# Shaping a nanobody against a BLUF domain protein

The target is the activator of photopigment and puc with BLUF domain protein from Alphaproteobacteria, or possibly one domain of it. The site spans several β-strands, their adjoining loops and a helix near the C-terminus.

Target sequence: MKQILYASVSSRTDGHPVDIFALLEQSRHNNAIDGITGLLWTDGHRFLQVIEGDDTAADACFARIRADDRHTAIVVILERPVQRREFGYWAMAHKTRHEMADVHDHRIRRMMENAAEDVRAPFLELISTREVA

Starting nanobody: EVQLLESGGGLVQPGGSLRLSCAASGRIFSIIAMAWFRQAPGKERELVSEIASDGGINYADSVKGRFTISRDNSKNTLYLQMNSLKPEDTAVYYCNAWLVPLNRLYNYWGQGTLVTVSS

Modelled complex:
């Protein structure tokens, strides 16, 4: 069983966000069938995702992700073996300007509560409002 | 550590132009994207324009045709040429970068540069 953590950027050039509802519906369906758990964070323009599952299923899932033309500039941050699942299910967190930060932060933190620090840290970086260097 | 330093903001009349610069310093290995965001008083920070590592460019509808993003990779500097400025462009403009130094994602922000468009 393994995890793959990657970041990417929307391929759109027209200023509009990716169709979040279509992305959610397709991903939820495919990941449930393939036994993929994890977390996708997006603001509609940028993506950070961890997928986890059996090695073959995770690799096949990531191959489809690499081929998806809705995003580009894909960078694998972490690929590691795991002994047991660190995510209970697959879910998408969508950052919108209408959500309260505490509600958003609390949900994301709960979903990652059993994940290793190297997986959690990138997501926490994105929900933090603490530092501008 | 990477630092982003914006410059080029100021006071300009409607219809005027400004050029923002963002110098990235420090050890930079892999850039996923660099972008300009802006935040007007009482409003949420919003994307103005983004350039991805593969050269793909994205503009918010409100600035398309008036603003031009560019990057000088040899100087690690991001630019925003702002033409035909309007009062609604008044905001603090932030440089932003998603970087993967040493296989870890970092989301760096500059301190911002103020642009005031006022008649």
């Amino acid at each position: 069983m393994k995890q793959i953590l990657y970041a990417s950027v929307s391929s759109r050039t027209d200023g509009h966000p990716v169709d979040i509802f279509a992305l959610l519906e397709q991903s939820r369906h495919n990941n449930a069938i393939d036994g993929i758990t994890g977390l996708l964070w997006t603001d509609g323009h940028r993506f950070l995702q961890v997928i986890e599952g059996d090695d073959t299923a995770a690799d096949a899932c990531f191959a489809r992700i690499r081929a998806d033309d809705r995003h580009t500039a894909i960078v694998v941050i972490l690929e590691r073996p795991v002994q047991r699942r660190e995510f209970g299910y697959w879910a998408m967190a969508h950052k919108t300007r209408h959500e309260m930060a505490d509600v958003h932060d609390h949900r994301i933190r709960r979903m990652m509560e059993n994940a290793a620090e190297d997986v959690r840290a990138p997501f926490l970086e994105l929900i933090s409002t603490r530092e501008v260097a | 550590e990477v630092q982003l330093l914006e410059s080029g903001g100021g006071l300009v009349q409607p219809g005027g132009s400004l050029r923002l610069s963002c110098a990235a310093s420090g050890r930079i290995f892999s850039i996923i994207a660099m972008a300009w965001f802006r935040q007007a008083p009482g409003k949420e920070r919003e994307l103005v324009s983004e350039i991805a590592s593969d050269g793909g460019i994205n503009y918010a509808d409100s600035v398309k045709g008036r603003f031009t993003i560019s990057r000088d990779n040899s100087k690690n500097t991001l630019y925003l040429q702002m033409n035909s400025l309007k009062p609604e462009d008044t905001a603090v403009y932030y440089c932003n970068a998603w970087l993967v130094p040493l296989n870890r994602l970092y989301n760096y922000w500059g301190q911002g540069t103020l642009v005031t468009v006022s008649s």

All structures and binding effects here are inferred by computation, not measured. Numbering runs sequentially along each chain, without an antibody scheme. Each trial makes two replacements in the working design, the best nanobody so far.

## Trial 1: Ala33Glu and Asn58Ser

The model suggests that Ala33Glu with Asn58Ser leaves affinity far lower. In the binder, CDR1's Ala33 grazes target Val9 and Arg46, while CDR2's Asn58 hydrogen-bonds to the backbone of target Gly15. The variant has no reliable pose; glutamate may be hard to bury, or serine too short.

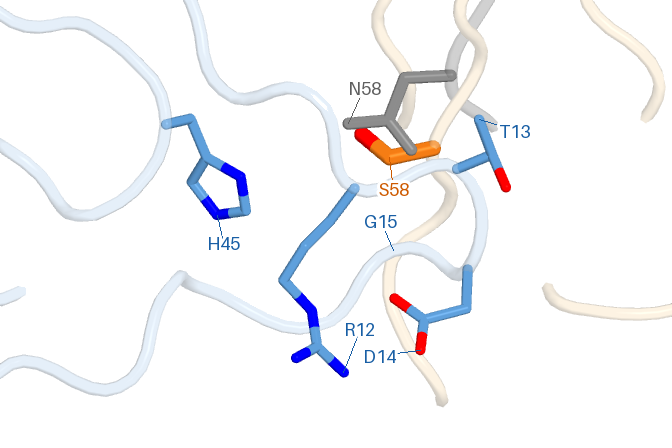
Asn58Ser near target Thr13 and Gly15, with the old side chain gray, the new orange and target residues blue. In every panel, a dashed line is a polar contact in that particular model; the text counts only contacts that most of the models share.

## Trial 2: Ser53Leu and Asn96Ala

It seems from the prediction that the Ser53Leu and Asn96Ala variant binds much less strongly. Binder Ser53 only brushes target Ala73, but CDR3's Asn96 hydrogen-bonds to target Arg46. Alanine's side chain cannot do that, a possible cause, though no dependable pose emerges.

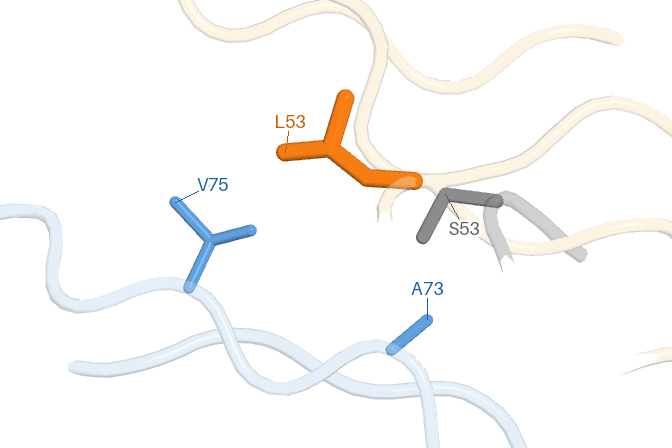
Ser53Leu beside target Ala73 and Val75.

## Trial 3: Asn58Thr and Tyr59Phe

The sequence containing Asn58Thr and Tyr59Phe is predicted to bind far more loosely. Both original residues hydrogen-bond to the backbone of target Gly15, Tyr59 through its own backbone. Phenylalanine could preserve that bond, casting suspicion on threonine, but the variant cannot be placed confidently.

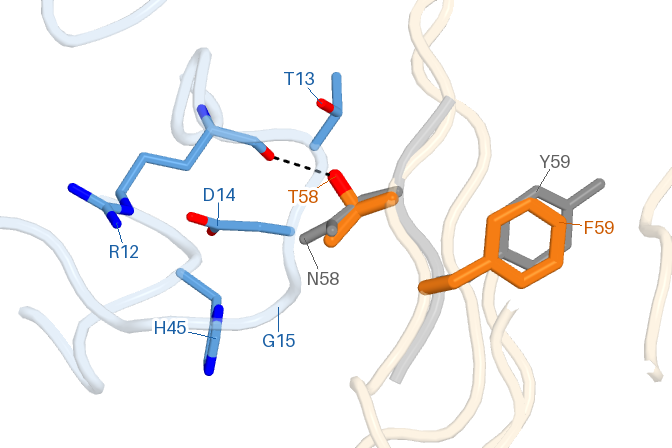
Asn58Thr and Tyr59Phe near target Arg12 through Gly15.

## Trial 4: Ser30Asn and Asp54Thr

The modelled interface after Ser30Asn and Asp54Thr is plausibly more stable. Binder Thr54 keeps aspartate's hydrogen bond to target Thr72 and shifts its packing to Ala73, perhaps helped by its methyl group and lack of charge. Binder position 30, previously without steady contact, now grazes target Val75. Both replacements enter the working design.

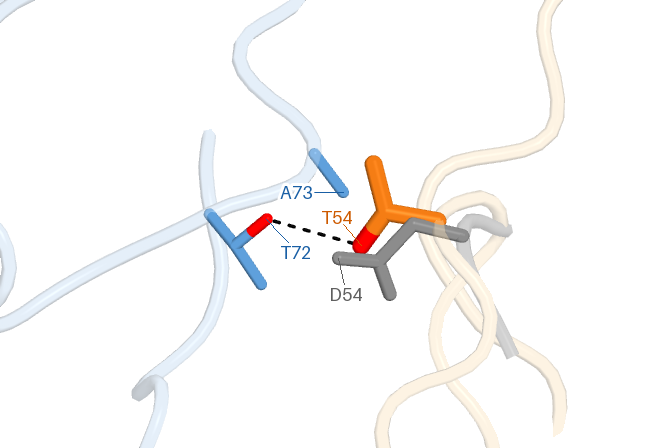
Asp54Thr beside target Thr72 and Ala73.

## Trial 5: Ile57Thr and Trp98Asp

The model suggests that Ile57Thr with Trp98Asp lowers affinity sharply. Binder Ile57 is peripheral, whereas CDR3's Trp98 lies against target Ala7, Val9, Arg46, Phe47 and Leu126. No convincing pose remains, probably because a small carboxylate cannot cover this largely nonpolar patch.

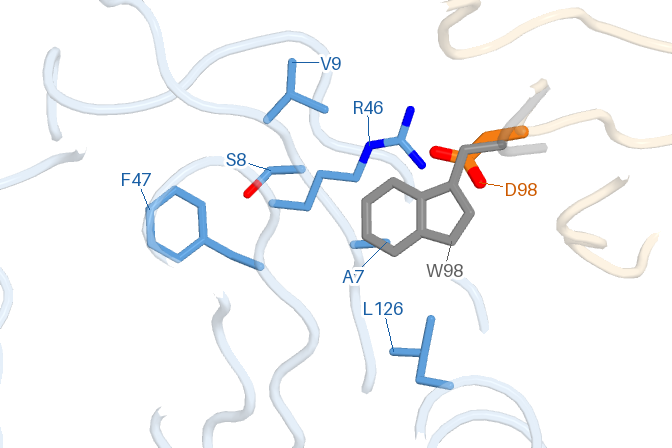
Trp98Asp laid onto the earlier design's pose, among target Ala7, Arg46, Phe47 and Leu126.

## Trial 6: Ile32Ser and Asn58Trp

The Ile32Ser and Asn58Trp variant seems, by computation, to bind much less strongly. Binder Ile32 rests on target Ala7, Ser8 and Val75, while binder Asn58 meets target Thr13 and Gly15. The new pose is uncertain, but serine sacrifices hydrophobic surface and tryptophan may crowd the target loop.

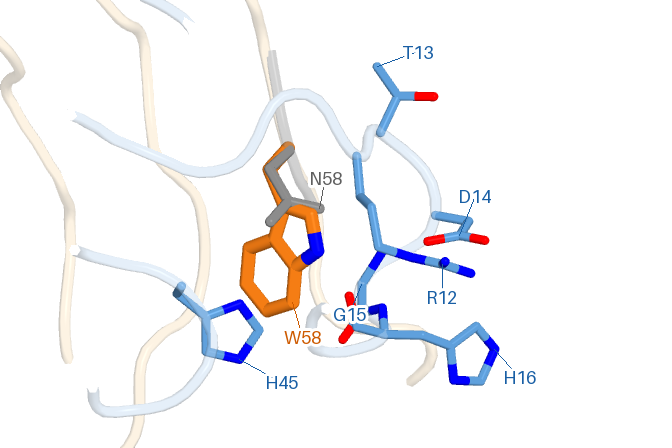
Asn58Trp laid onto the earlier design's pose, near target Thr13, Gly15 and His45.

## Trial 7: Leu105Gly and Tyr108Phe

The sequence containing Leu105Gly and Tyr108Phe is expected to bind far more loosely. CDR3's Leu105 nestles against target Leu48, Pro122 and Leu126; glycine merely skims Ile77 and Glu125. Binder position 108 has no steady contact either way, so lost hydrophobic packing is the likelier cause.

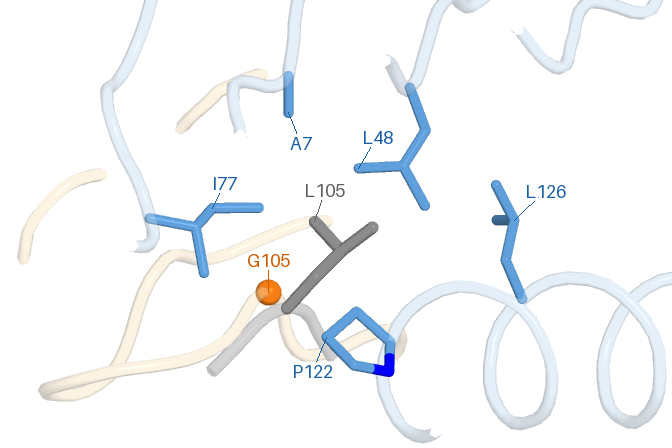
Leu105Gly facing target Leu48, Pro122 and Leu126.

## Trial 8: Ile32Tyr and Thr54Arg

After Ile32Tyr and Thr54Arg, the predicted interface is much less stable. Binder Ile32 fits against the target's strands, and binder Thr54 hydrogen-bonds to target Thr72. Either larger side chain could disturb that fit, though there is no trustworthy pose to inspect.

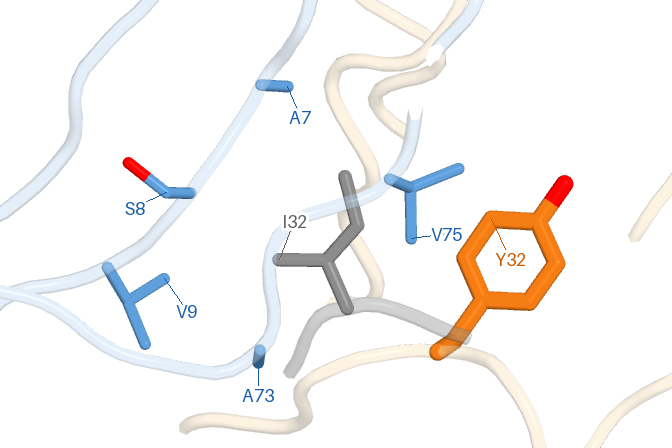
Ile32Tyr laid onto the earlier design's pose, beside target Ala7, Ser8 and Val75.

## Trial 9: Ile31Pro and Gly56Ile

The model suggests that Ile31Pro with Gly56Ile raises affinity. Where glycine had no lasting contact, CDR2's Ile56 packs against target Ser11 and Thr72, plausibly filling unused space. Binder position 31 still lacks steady contact, although proline might stiffen CDR1. Among other gains, binder Ala33 settles onto target Val9. Both replacements are carried forward.

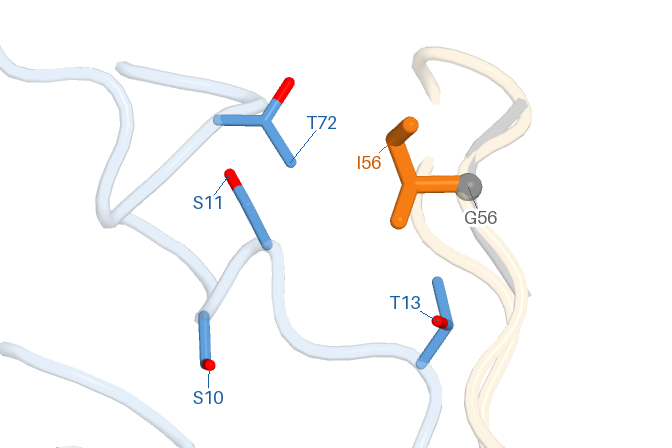
Gly56Ile beside target Ser11 and Thr72.

## Trial 10: Ser53Ala and Arg104Pro

In the model, the Ser53Ala and Arg104Pro variant seems to bind far less strongly. Binder position 53 still brushes target Ala73, and position 104 loses only a glancing contact with target Ile77. Those contacts explain little. Proline may distort CDR3 and shift the binder, whose Ala33 and Ala52 both lose their packing against target Val9.

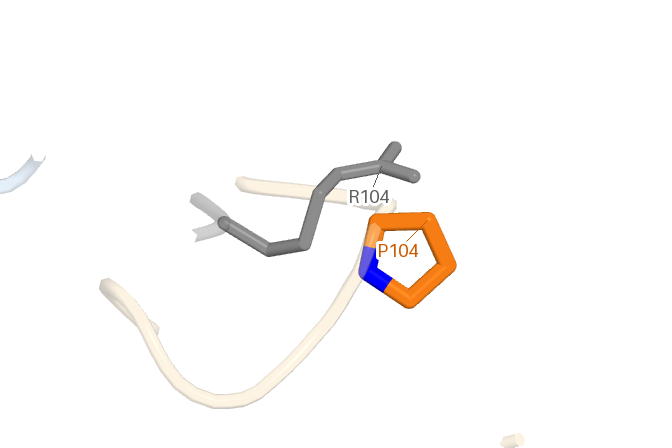
Arg104Pro, with the old binder laid onto the new pose and no target residue near enough to draw.

## Trial 11: Tyr59His and Asn107Phe

The sequence containing Tyr59His and Asn107Phe is predicted to bind much more loosely. Binder His59 adds a backbone hydrogen bond with target Thr13. Binder Phe107 reaches target Arg46 but loses the bond from its backbone to target Glu125. The ring may displace binder Trp98, which loses its packing against target Trp41 and Leu126.

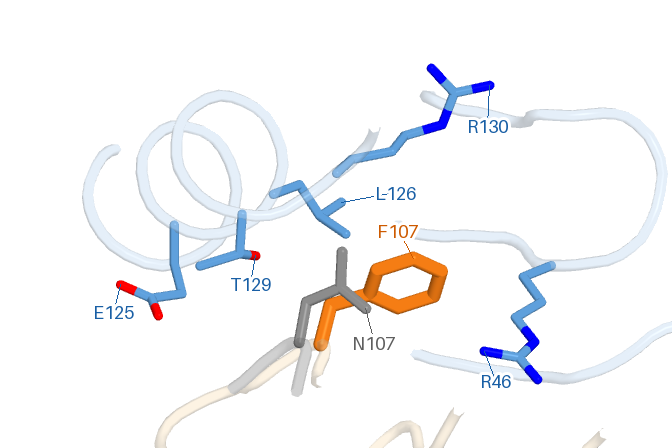
Asn107Phe among target Arg46, Glu125 and Leu126.

## Trial 12: Trp98Phe and Asn103Arg

The computed interface after Trp98Phe and Asn103Arg is plausibly less stable. Binder Phe98 keeps target Ala7 and Arg46 and gains Val9, but gives up Trp41, Phe47 and Leu126. Binder position 103 goes from grazing target Ile77 to packing against it, apparently too little to offset the smaller ring.

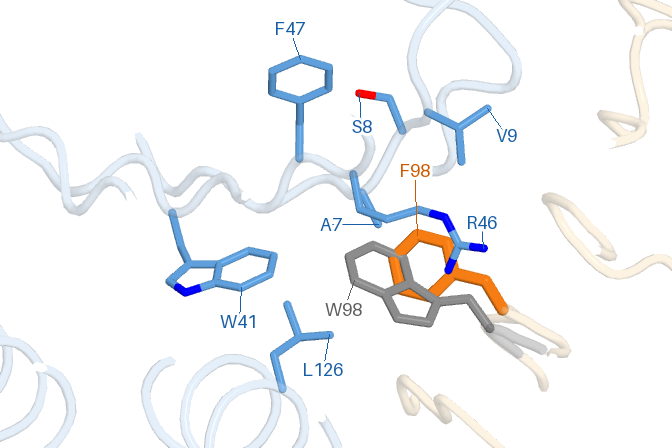
Trp98Phe among target Trp41, Arg46, Phe47 and Leu126.

## Trial 13: Tyr59Arg and Leu105Tyr

The model suggests that Tyr59Arg with Leu105Tyr leaves affinity lower. Binder Tyr105 stays on the target helix but loses target Ile77, while binder Arg59 adds a backbone bond with target Thr13. Binder Ala33 and Ala52 slip from target Val9, hinting at poorer seating on the strands.

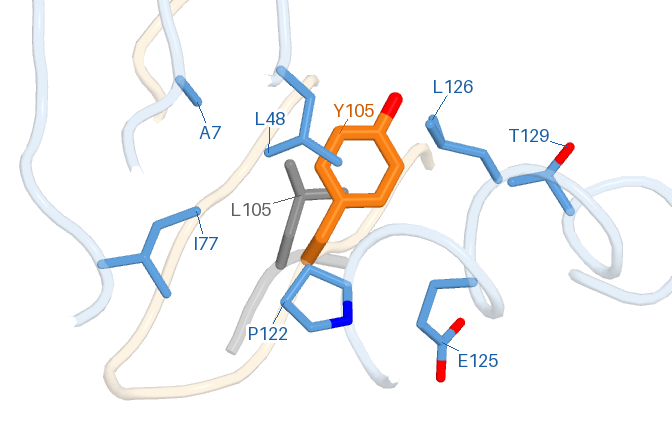
Leu105Tyr near target Ile77, Pro122, Glu125 and Leu126.

## Trial 14: Ala33Val and Ile57His

It seems from the prediction that the Ala33Val and Ile57His variant binds more strongly. Binder Val33 retains target Val9 and also reaches Arg46, suggesting room for modest nonpolar growth. Binder His57, like isoleucine, scarcely meets target Arg12 and Thr13. Elsewhere, framework Asp61 and Lys64 gain hydrogen bonds to target His16 and Asp14, while binder Asn58 loses target Arg12. Both replacements are kept.

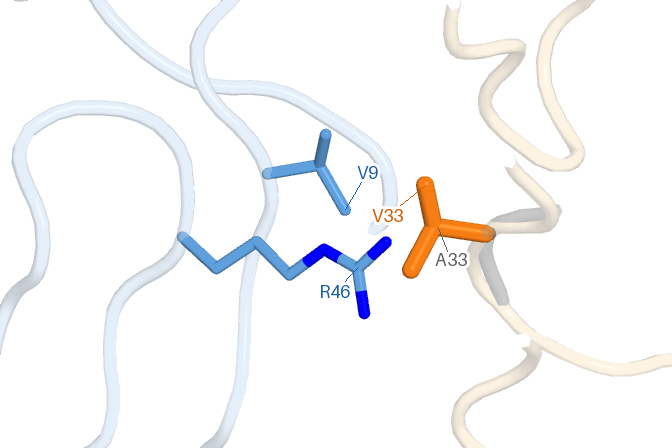
Ala33Val beside target Val9 and Arg46.

## Trial 15: Asn96Asp and Tyr106Pro

The sequence containing Asn96Asp and Tyr106Pro is expected to bind far more loosely. Binder Asn96 hydrogen-bonds to target Arg46, and binder Tyr106 lightly touches target Glu125. Aspartate could pair with the arginine, yet no reliable pose results. Binder Glu50 may already satisfy that charge, or proline may bend CDR3 unfavorably.

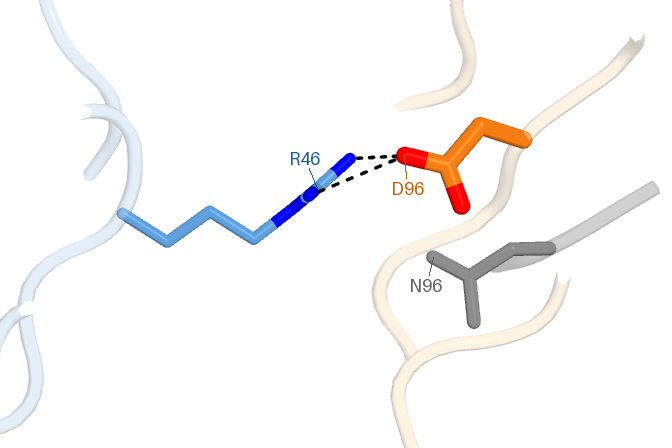
Asn96Asp beside target Arg46.

## Trial 16: Asn58Asp and Leu105Tyr

After Asn58Asp and Leu105Tyr, the modelled interface is far less stable. Binder Asp58 leaves target Thr13 and Gly15 for His45, perhaps repelled by target Asp14. Binder Tyr105 trades target Leu48 for Leu126, again surrendering a strand contact, and binder Thr54 loses its hydrogen bond to target Thr72.

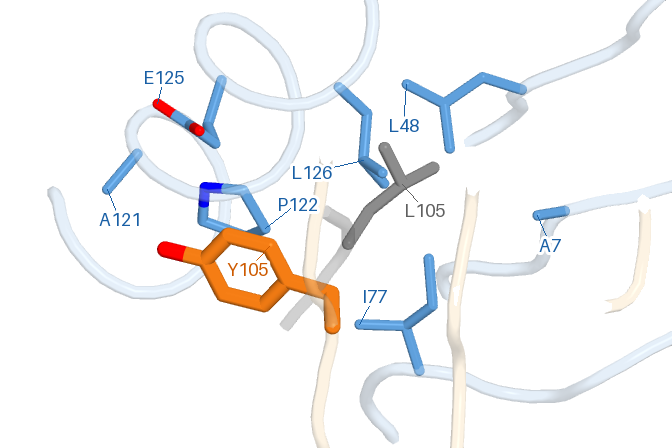
Leu105Tyr among target Leu48, Ile77, Pro122 and Leu126.

## The final design

The best design comes from trial 14 and combines Ser30Asn, Ile31Pro, Ala33Val, Asp54Thr, Gly56Ile and Ile57His. It is predicted to bind far better than the start, with a confidently modelled interface.

Final sequence: EVQLLESGGGLVQPGGSLRLSCAASGRIFNPIVMAWFRQAPGKERELVSEIASTGIHNYADSVKGRFTISRDNSKNTLYLQMNSLKPEDTAVYYCNAWLVPLNRLYNYWGQGTLVTVSS

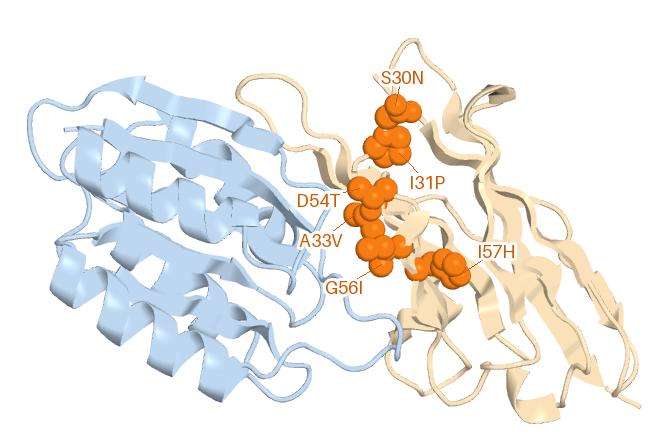
The final complex, with the target pale blue, the binder pale orange and side chains differing from the start as orange spheres.

## What this target wants

The predictions favor hydrophobic coverage of the target's strands and helix by binder Ile32, Val33, Trp98, Val100 and Leu105. They favor polar partners for target Arg46, supplied by binder Glu50 and Asn96, and a backbone bond from binder Asn107 to target Glu125. Along the target's loops, they favor a compact, neutral hydrogen-bonding residue at binder position 54, an aliphatic one at 56 and asparagine at 58.

They disfavor variants that shrink binder Trp98, exchange Ile32 or Leu105 for something tiny or aromatic, add acids at 33, 58 or 96, or put proline at 104 or 106. Because every replacement comes paired with another, these preferences for individual positions remain inferences.